The target was D-ribose pyranase from Gammaproteobacteria.

Target sequence: MKKSTLLNSELSYLVATLGHTDEITICDAGLPIPDEVTRIDLALTHGVPSFLETVRVILSESQIESVIVAQEFAQVSPVLHEALYRELKAEEQLCGKPIAIQYISHEAFKQRTLQSRAVVRTGECTPYANVIFQAGVVF

Starting minibinder sequence: QGEMSDEELREYFEEFYEASGIMESFADFLLYNIRQNLDLFEEDEDEYSDEERAYTARFIARLERLAAEALAEQ

Computed backbone of the complex, before any changes:
């Protein structure tokens, strides 16, 4: 049995196979996911799993060097955006490495998801609650 | 901060609601989001500065006004 926090088999495989600079997207329940991109659909119902729970679990198993969010995230859903910011700052402190945050338009964000190894869909129903993680190195 | 108008904020919420189709009505979607914002604030209450508390309260009040408008339109 796995002893870590992350139990989901598809996410465990994804995280274990990430190379430096590979990208993954964690998204709200409404983000359109192109057919060309691997979908890992965790959504059970409204808010389950939440965006933040999913972020926390993935951060616990992966080293992230930068993230991309839509500008609209901070404008339309400022409370959840601030919560994400606090999670990223806590991770920086824990790992001793900076995590850069880049803001782009939501339209550009949707185009960027085509480069992701996978898009992880949550049950989050808060508008624009999406983030692209860019994998770092542990060494 | 250059806050967007309440009309612009409503348009963003309407766009997400229409794309997702998750709730029974737009008013229910706004009420759901008000609850989510309150729950987030309560979860991390000790970490908020006075300025952050004031901003969050103001944002939730904006959503409450939008929800009241949406309910009145039904």
């Amino acid at each position: 049995m796995k002893k870590s926090t992350l139990l989901n088999s598809e996410l465990s495989y994804l995280v274990a196979t990430l190379g430096h600079t590979d990208e993954i997207t964690i998204c709200d329940a409404g983000l359109p996911i192109p057919d060309e991109v691997t979908r890992i659909d965790l959504a059970l119902t409204h808010g389950v799993p939440s965006f933040l729970e999913t972020v926390r679990v993935i951060l616990s198993e992966s080293q992230i060097e930068s993230v991309i969010v839509a500008q609209e995230f901070a404008q339309v859903s400022p409370v959840l955006h601030e919560a994400l910011y606090r999670e990223l700052k806590a991770e920086e402190q824990l790992c001793g490495k900076p995590i850069a945050i880049q803001y782009i338009s939501h339209e550009a964000f949707k185009q960027r998801t085509l480069q992701s190894r996978a898009v992880v869909r949550t049950g989050e129903c808060t508008p624009y609650a999406n983030v692209i993680f860019q994998a770092g190195v542990v060494f | 901060q250059g806050e967007m108008s309440d009309e612009e904020l409503r348009e963003y919420f309407e766009e997400f609601y229409e794309a997702s189709g998750i709730m029974e009505s737009f008013a229910d979607f706004l009420l759901y989001n008000i609850r989510q914002n309150l729950d987030l604030f309560e979860e991390d209450e000790d970490e908020y500065s006075d300025e952050e508390r004031a901003y969050t309260a103001r944002f939730i009040a904006r959503l409450e006004r939008l929800a009241a408008e949406a309910l009145a339109e039904q």

All structures and outcomes described here are computed predictions that have not been checked by measurement.

## Step 1: I22V and Y48E

The I22V/Y48E variant's affinity was estimated to be close to that of the starting design. In a binder loop, V22 kept the backbone hydrogen bond to target H46 and the contact with C125, but no longer packed against the histidine. In another loop, E48 formed a salt bridge with target R86, replacing the tyrosine's hydrogen bond and packing. Binder D44 also settled against target R86, and binder T56 and F59 against target V79. Gains and losses may have cancelled, and the start remained the working design.

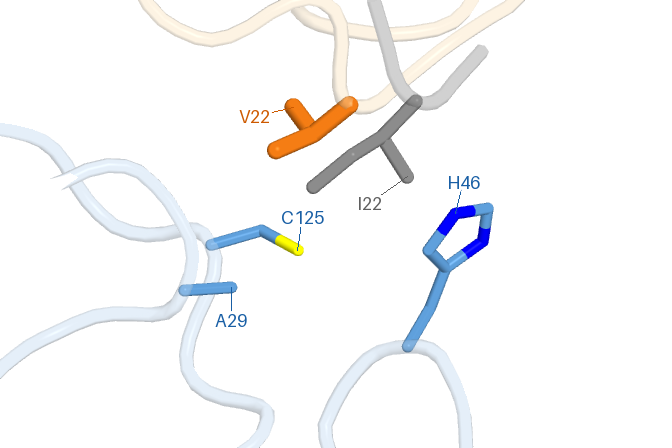
I22V with target A29, H46 and C125, showing the old side chain in gray, the new one in orange and target residues in blue. Here and below, any dashes link polar atoms that lie close in one sampled model; only those that persist from model to model count as bonds in the text.

## Step 2: E52I

Computed against the working design, E52I was strongly negative for binding. Binder E52, on helix 3, sat near target E82, so removing its charge might have relieved a repulsion. Instead, the binder could no longer be placed reliably on the target. The old contacts did not explain this, and E52 stayed.

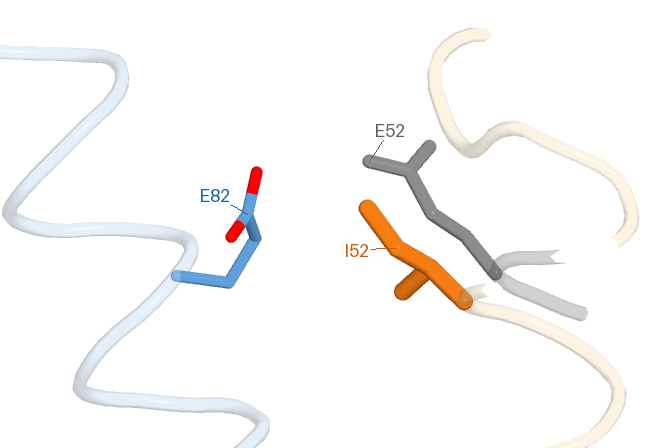
E52I beside target E82.

## Step 3: F16I and N33Y

Carrying F16I and N33Y, the binder was predicted to be far weaker than the working design. F16 on helix 1 had covered target loop residues D28, G30, C125, T126 and P127, while N33 on helix 2 had hydrogen-bonded to the target's C125 backbone. No dependable binding arrangement emerged for the variant. Losing the flat ring, crowding the asparagine's site, or both could have been responsible. Neither mutation was kept.

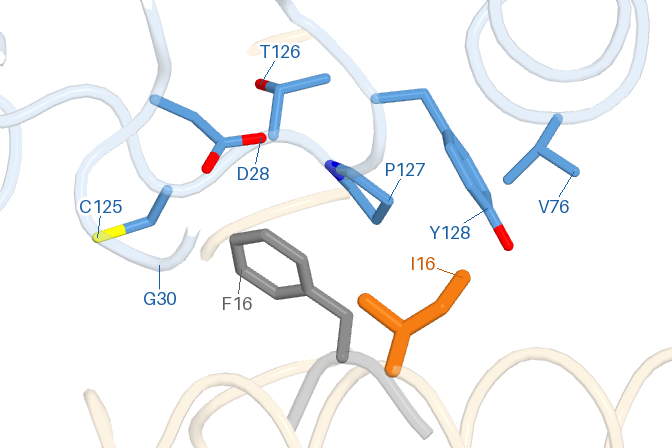
F16I among target residues including D28, G30, C125, T126 and P127.

## Step 4: I22K

I22K was expected to leave affinity essentially intact. The lysine lay against target H46 but gave up the backbone hydrogen bond and the C125 contact. Elsewhere, binder E47 gained a backbone hydrogen bond with target R86, and binder F29 came away from target P127. This loop position apparently tolerated a charge, perhaps because lysine's long hydrocarbon stem can still pack. The working design was unchanged.

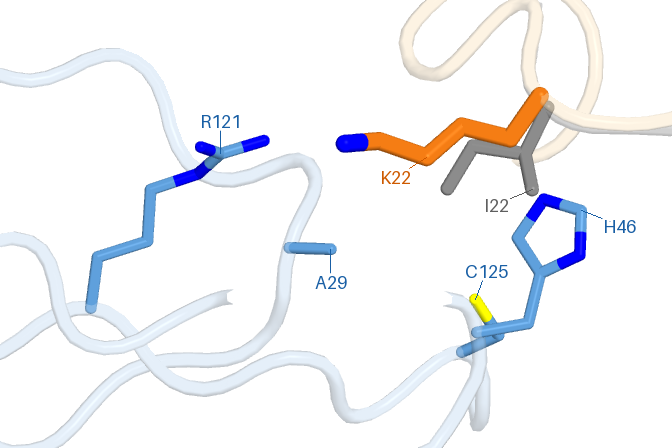
I22K with target A29, H46, R121 and C125.

## Step 5: F16S and M23F

In the modelled complex, F16S with M23F was an affinity-enhancing change. Serine retained only target P127 from the broad patch that F16 had covered, while the new ring at loop position 23 reached target C125 as well as H46. Binder I22 lost its hydrogen bond to target H46 and its C125 contact, and binder N33 lost its hydrogen bond too. Aromatic packing by F23 plausibly outweighed these losses, although neither mutation was tested alone. Both entered the working design.

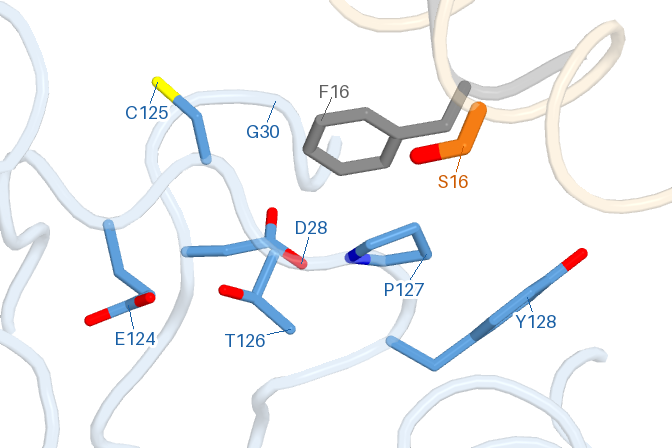
F16S facing target D28, G30 and the stretch from E124 to Y128.

## Step 6: L9K and E43Q

With L9K and E43Q, predicted affinity was lowered relative to the working design. On helix 1, K9 exchanged leucine's packing against target V76 for hydrogen bonds to the Q75 and V76 backbone. On helix 2, E43 had only grazed target R56, and glutamine found no lasting partner. Binder I22 and Y32 gained hydrogen bonds to target H46, and binder F59 replaced N37 against target V79. The new polar bonds may not have repaid the cost of shedding water and losing a hydrophobic contact. The pair was dropped.

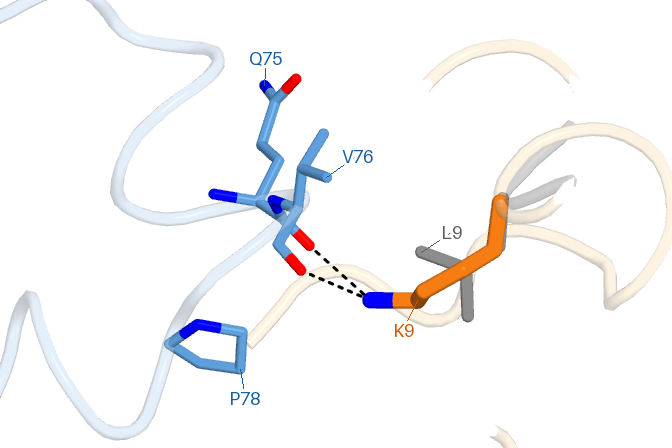
L9K beside target Q75, V76 and P78.

## Step 7: E15W and D44E

The E15W/D44E variant's affinity was estimated to be lower than the working design's. On helix 1, W15 merely brushed target Y128, as the glutamate had. On helix 2, the longer E44 formed salt bridges with target R56 and R86 but also approached the negative E87. Binder L40 picked up target A83, while binder M4 lost target Q75. Repulsion may have offset the salt bridges, or the largely unengaged tryptophan may have been a liability. Neither mutation was retained.

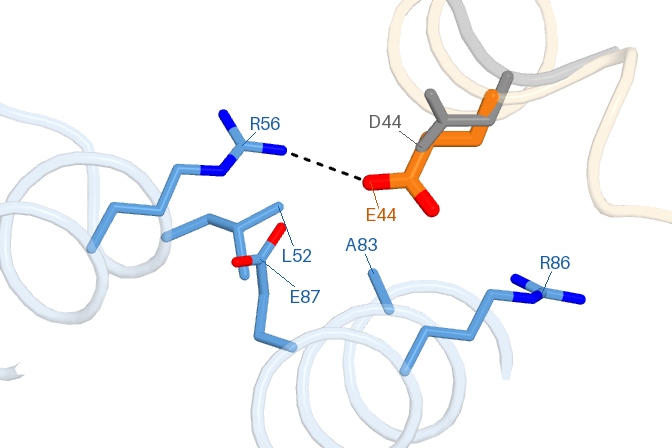
D44E with target L52, R56, A83, R86 and E87.

## Step 8: L9W and Y12I

The computed outcome for L9W with Y12I was strongly negative for binding. Both sat on helix 1. W9 added target Q75 to the existing V76 contact, whereas I12 held target V76 and Y128 but lost the tyrosine's contact with E72. A short, branched side chain probably could not span that surface, though the tryptophan's bulk may also have mattered. The working design stood.

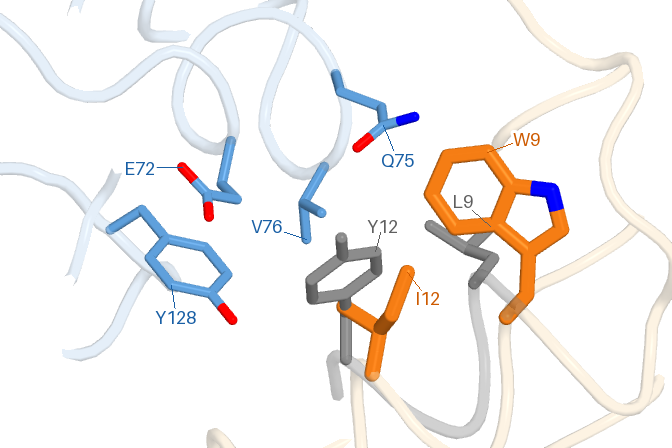
Y12I and L9W against target E72, Q75, V76 and Y128.

## Step 9: I22F

I22F was expected to raise affinity for the target. In the working design, isoleucine rested against target A29 and H46. Phenylalanine lay across A29 and G30 and restored the backbone hydrogen bond to H46. Glycine leaves the main chain accessible to a flat ring, which may explain a gain not seen earlier with valine or lysine. F22 was carried forward.

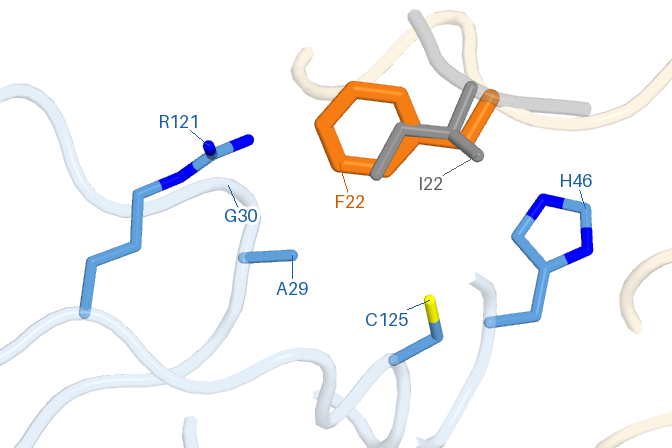
I22F with target A29, G30, H46, R121 and C125.

## Step 10: M4P and S16F

M4P together with S16F was modelled as an affinity-enhancing change. In the binder's N-terminal loop, proline kept target Q75 but released V76. The restored F16 covered target D28, G30 and C125 in addition to P127, and binder N33 regained its hydrogen bond to the target's C125 backbone. Refilling this patch seemed the likelier source of the gain, suggesting that step 5 had succeeded despite the serine, but proline could also have helped by stiffening its loop. Both joined the working design.

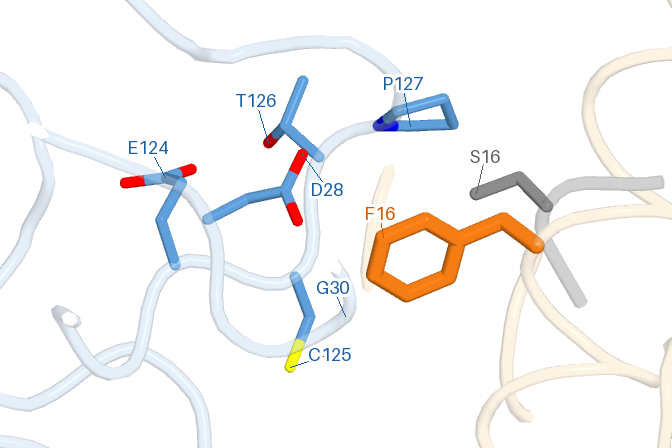
S16F facing target D28, G30 and E124 through P127.

## Step 11: F22I and F59L

With F22I and F59L, predicted affinity fell far below the working design's. I22 kept the backbone hydrogen bond but packed against target H46 instead of A29 and G30. On helix 3, L59 reached only target P78, where phenylalanine had also met V76 and V79. Binder P4, L9 and N37 lost their packing along that same target helix, while binder F41, E47 and Y48 gained contacts with target V79, R86 and E82, respectively. Removing both rings may have shifted how the binder sat, and the variant was discarded.

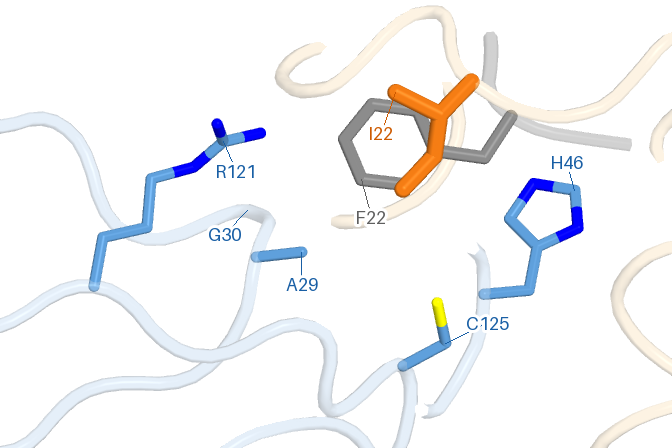
F22I near target A29, G30 and H46.

## Step 12: E52Y and T56F

Affinity with E52Y and T56F was estimated to be lower than that of the working design. On helix 3, Y52 removed the like-charge pairing with target E82 but only skimmed P78, V79 and E82. F56 met target V79, as threonine already had, and binder E43 lost a salt bridge it had been making with target R56. The added bulk apparently bought little packing, and neither mutation was kept.

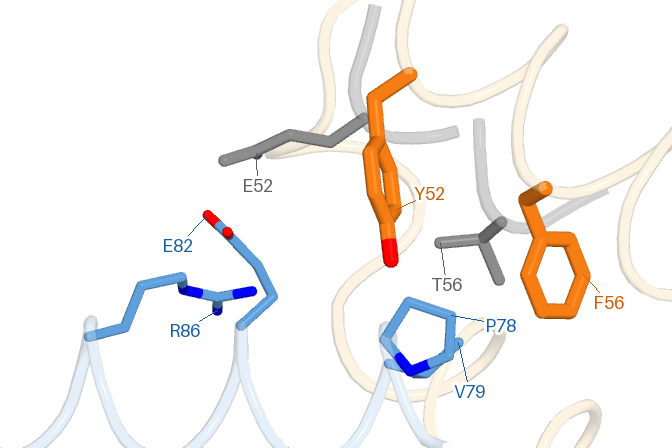
E52Y and T56F with target P78, V79, E82 and R86.

## Step 13: L9V and E43Q

Computed against the working design, L9V with E43Q was sharply negative for binding. The shorter V9 no longer held target V76, and neutral Q43 lost the salt bridge to target R56. Either loss could have mattered. Step 6 had also combined E43Q with replacement of L9, so the two effects remained inseparable. L9 and E43 stayed.

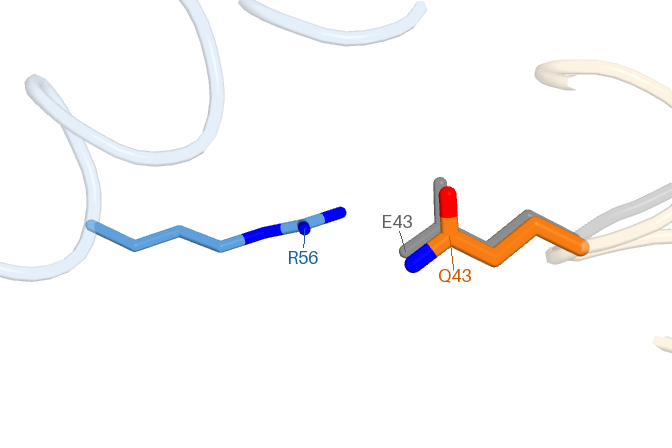
E43Q beside target R56.

## Step 14: Q1L and F22H

Carrying Q1L and F22H, the binder was predicted to be weaker than the working design. Its first residue made only glancing contact with target Q75 in either form. H22 preserved the backbone hydrogen bond but leaned on target H46, leaving A29 and G30. This pointed to position 22, where a smaller, more polar ring seemed a poor substitute for phenylalanine. Both mutations were set aside.

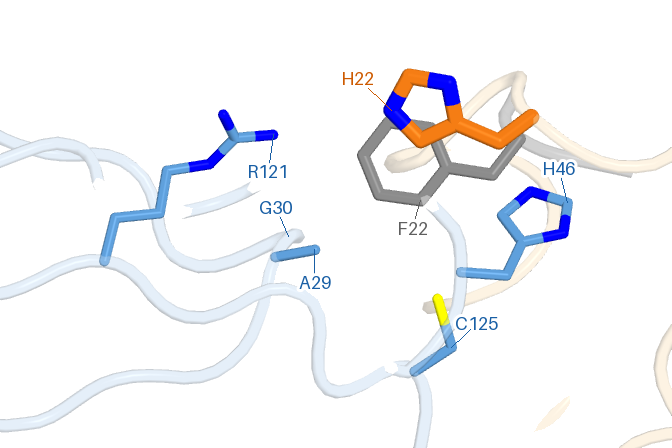
F22H with target A29, G30, H46, R121 and C125.

## Step 15: E47M and A57E

E47M and A57E together were expected to raise affinity. On helix 2, M47 stayed at the fringe of target R86, like the glutamate before it, and position 57 on helix 3 had no persistent target contact before or after. The contacts did not account for the gain. Both mutations passed into the working design.

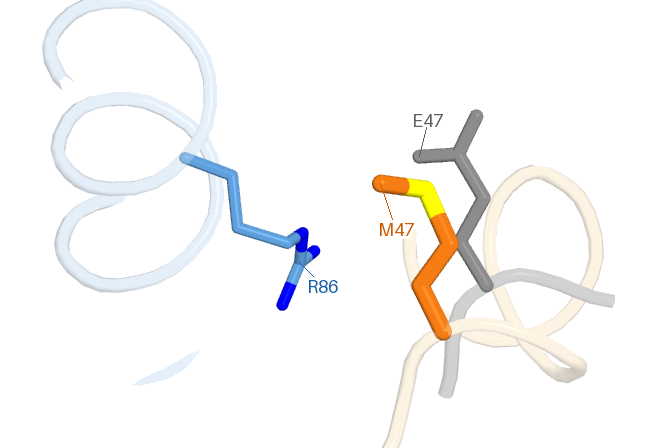
E47M beside target R86.

## Step 16: Y12I

In the modelled complex, Y12I alone was a strongly affinity-reducing change. As in step 8, isoleucine kept target V76 and Y128 but lost E72. This time no second mutation complicated the reading, which supported the idea that tyrosine's reach and flat ring mattered here. Y12 was retained.

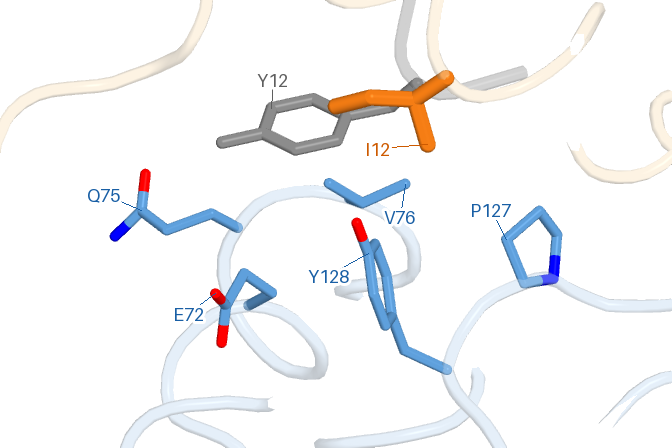
Y12I with target E72, Q75, V76, P127 and Y128.

## The final design and what the target wants

The best design came from step 15. It differed from the start by M4P, I22F, M23F, E47M and A57E, and was predicted to bind far better, with a confidently modelled interface.

Final sequence: QGEPSDEELREYFEEFYEASGFFESFADFLLYNIRQNLDLFEEDEDMYSDEERAYTERFIARLERLAAEALAEQ

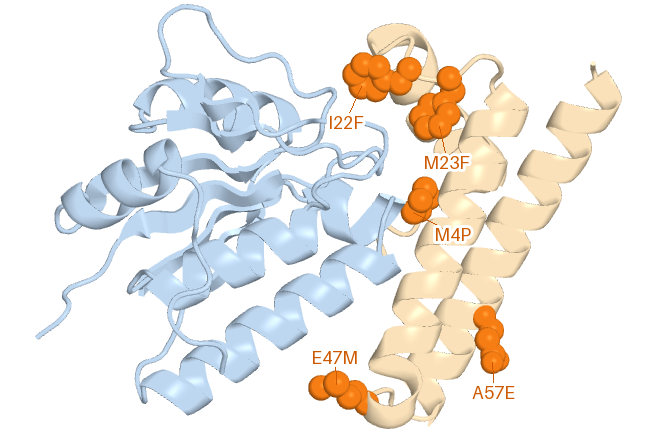
The whole final complex, with the target in pale blue, the binder in pale orange and side chains that differ from the start as orange spheres.

The predictions favored aromatic side chains over the target's loops and the adjoining helix. The clearest cases were binder Y12, spanning target E72, V76 and Y128, and binder F22, lying on target A29 and G30. Paired mutations also supported binder F16 against target G30, C125 and P127, binder F23 against target H46 and C125, and binder F59 against target P78.

Around these rings, the favored design kept hydrophobic L9, F13 and L40 along target V76, V79 and L80. Binder Y32 and N33 hydrogen-bonded to the target backbone at G47 and C125, and acidic binder residues E43 and D44 paired with target R56 and R86.

The predictions argued most directly against isoleucine at binder positions 12 and 52, even though E52 faced a like charge. With less certainty, because the mutations came in pairs, they disfavored replacing L9 or F22, neutralizing E43, and adding large rings at binder positions 15, 33, 52 or 56.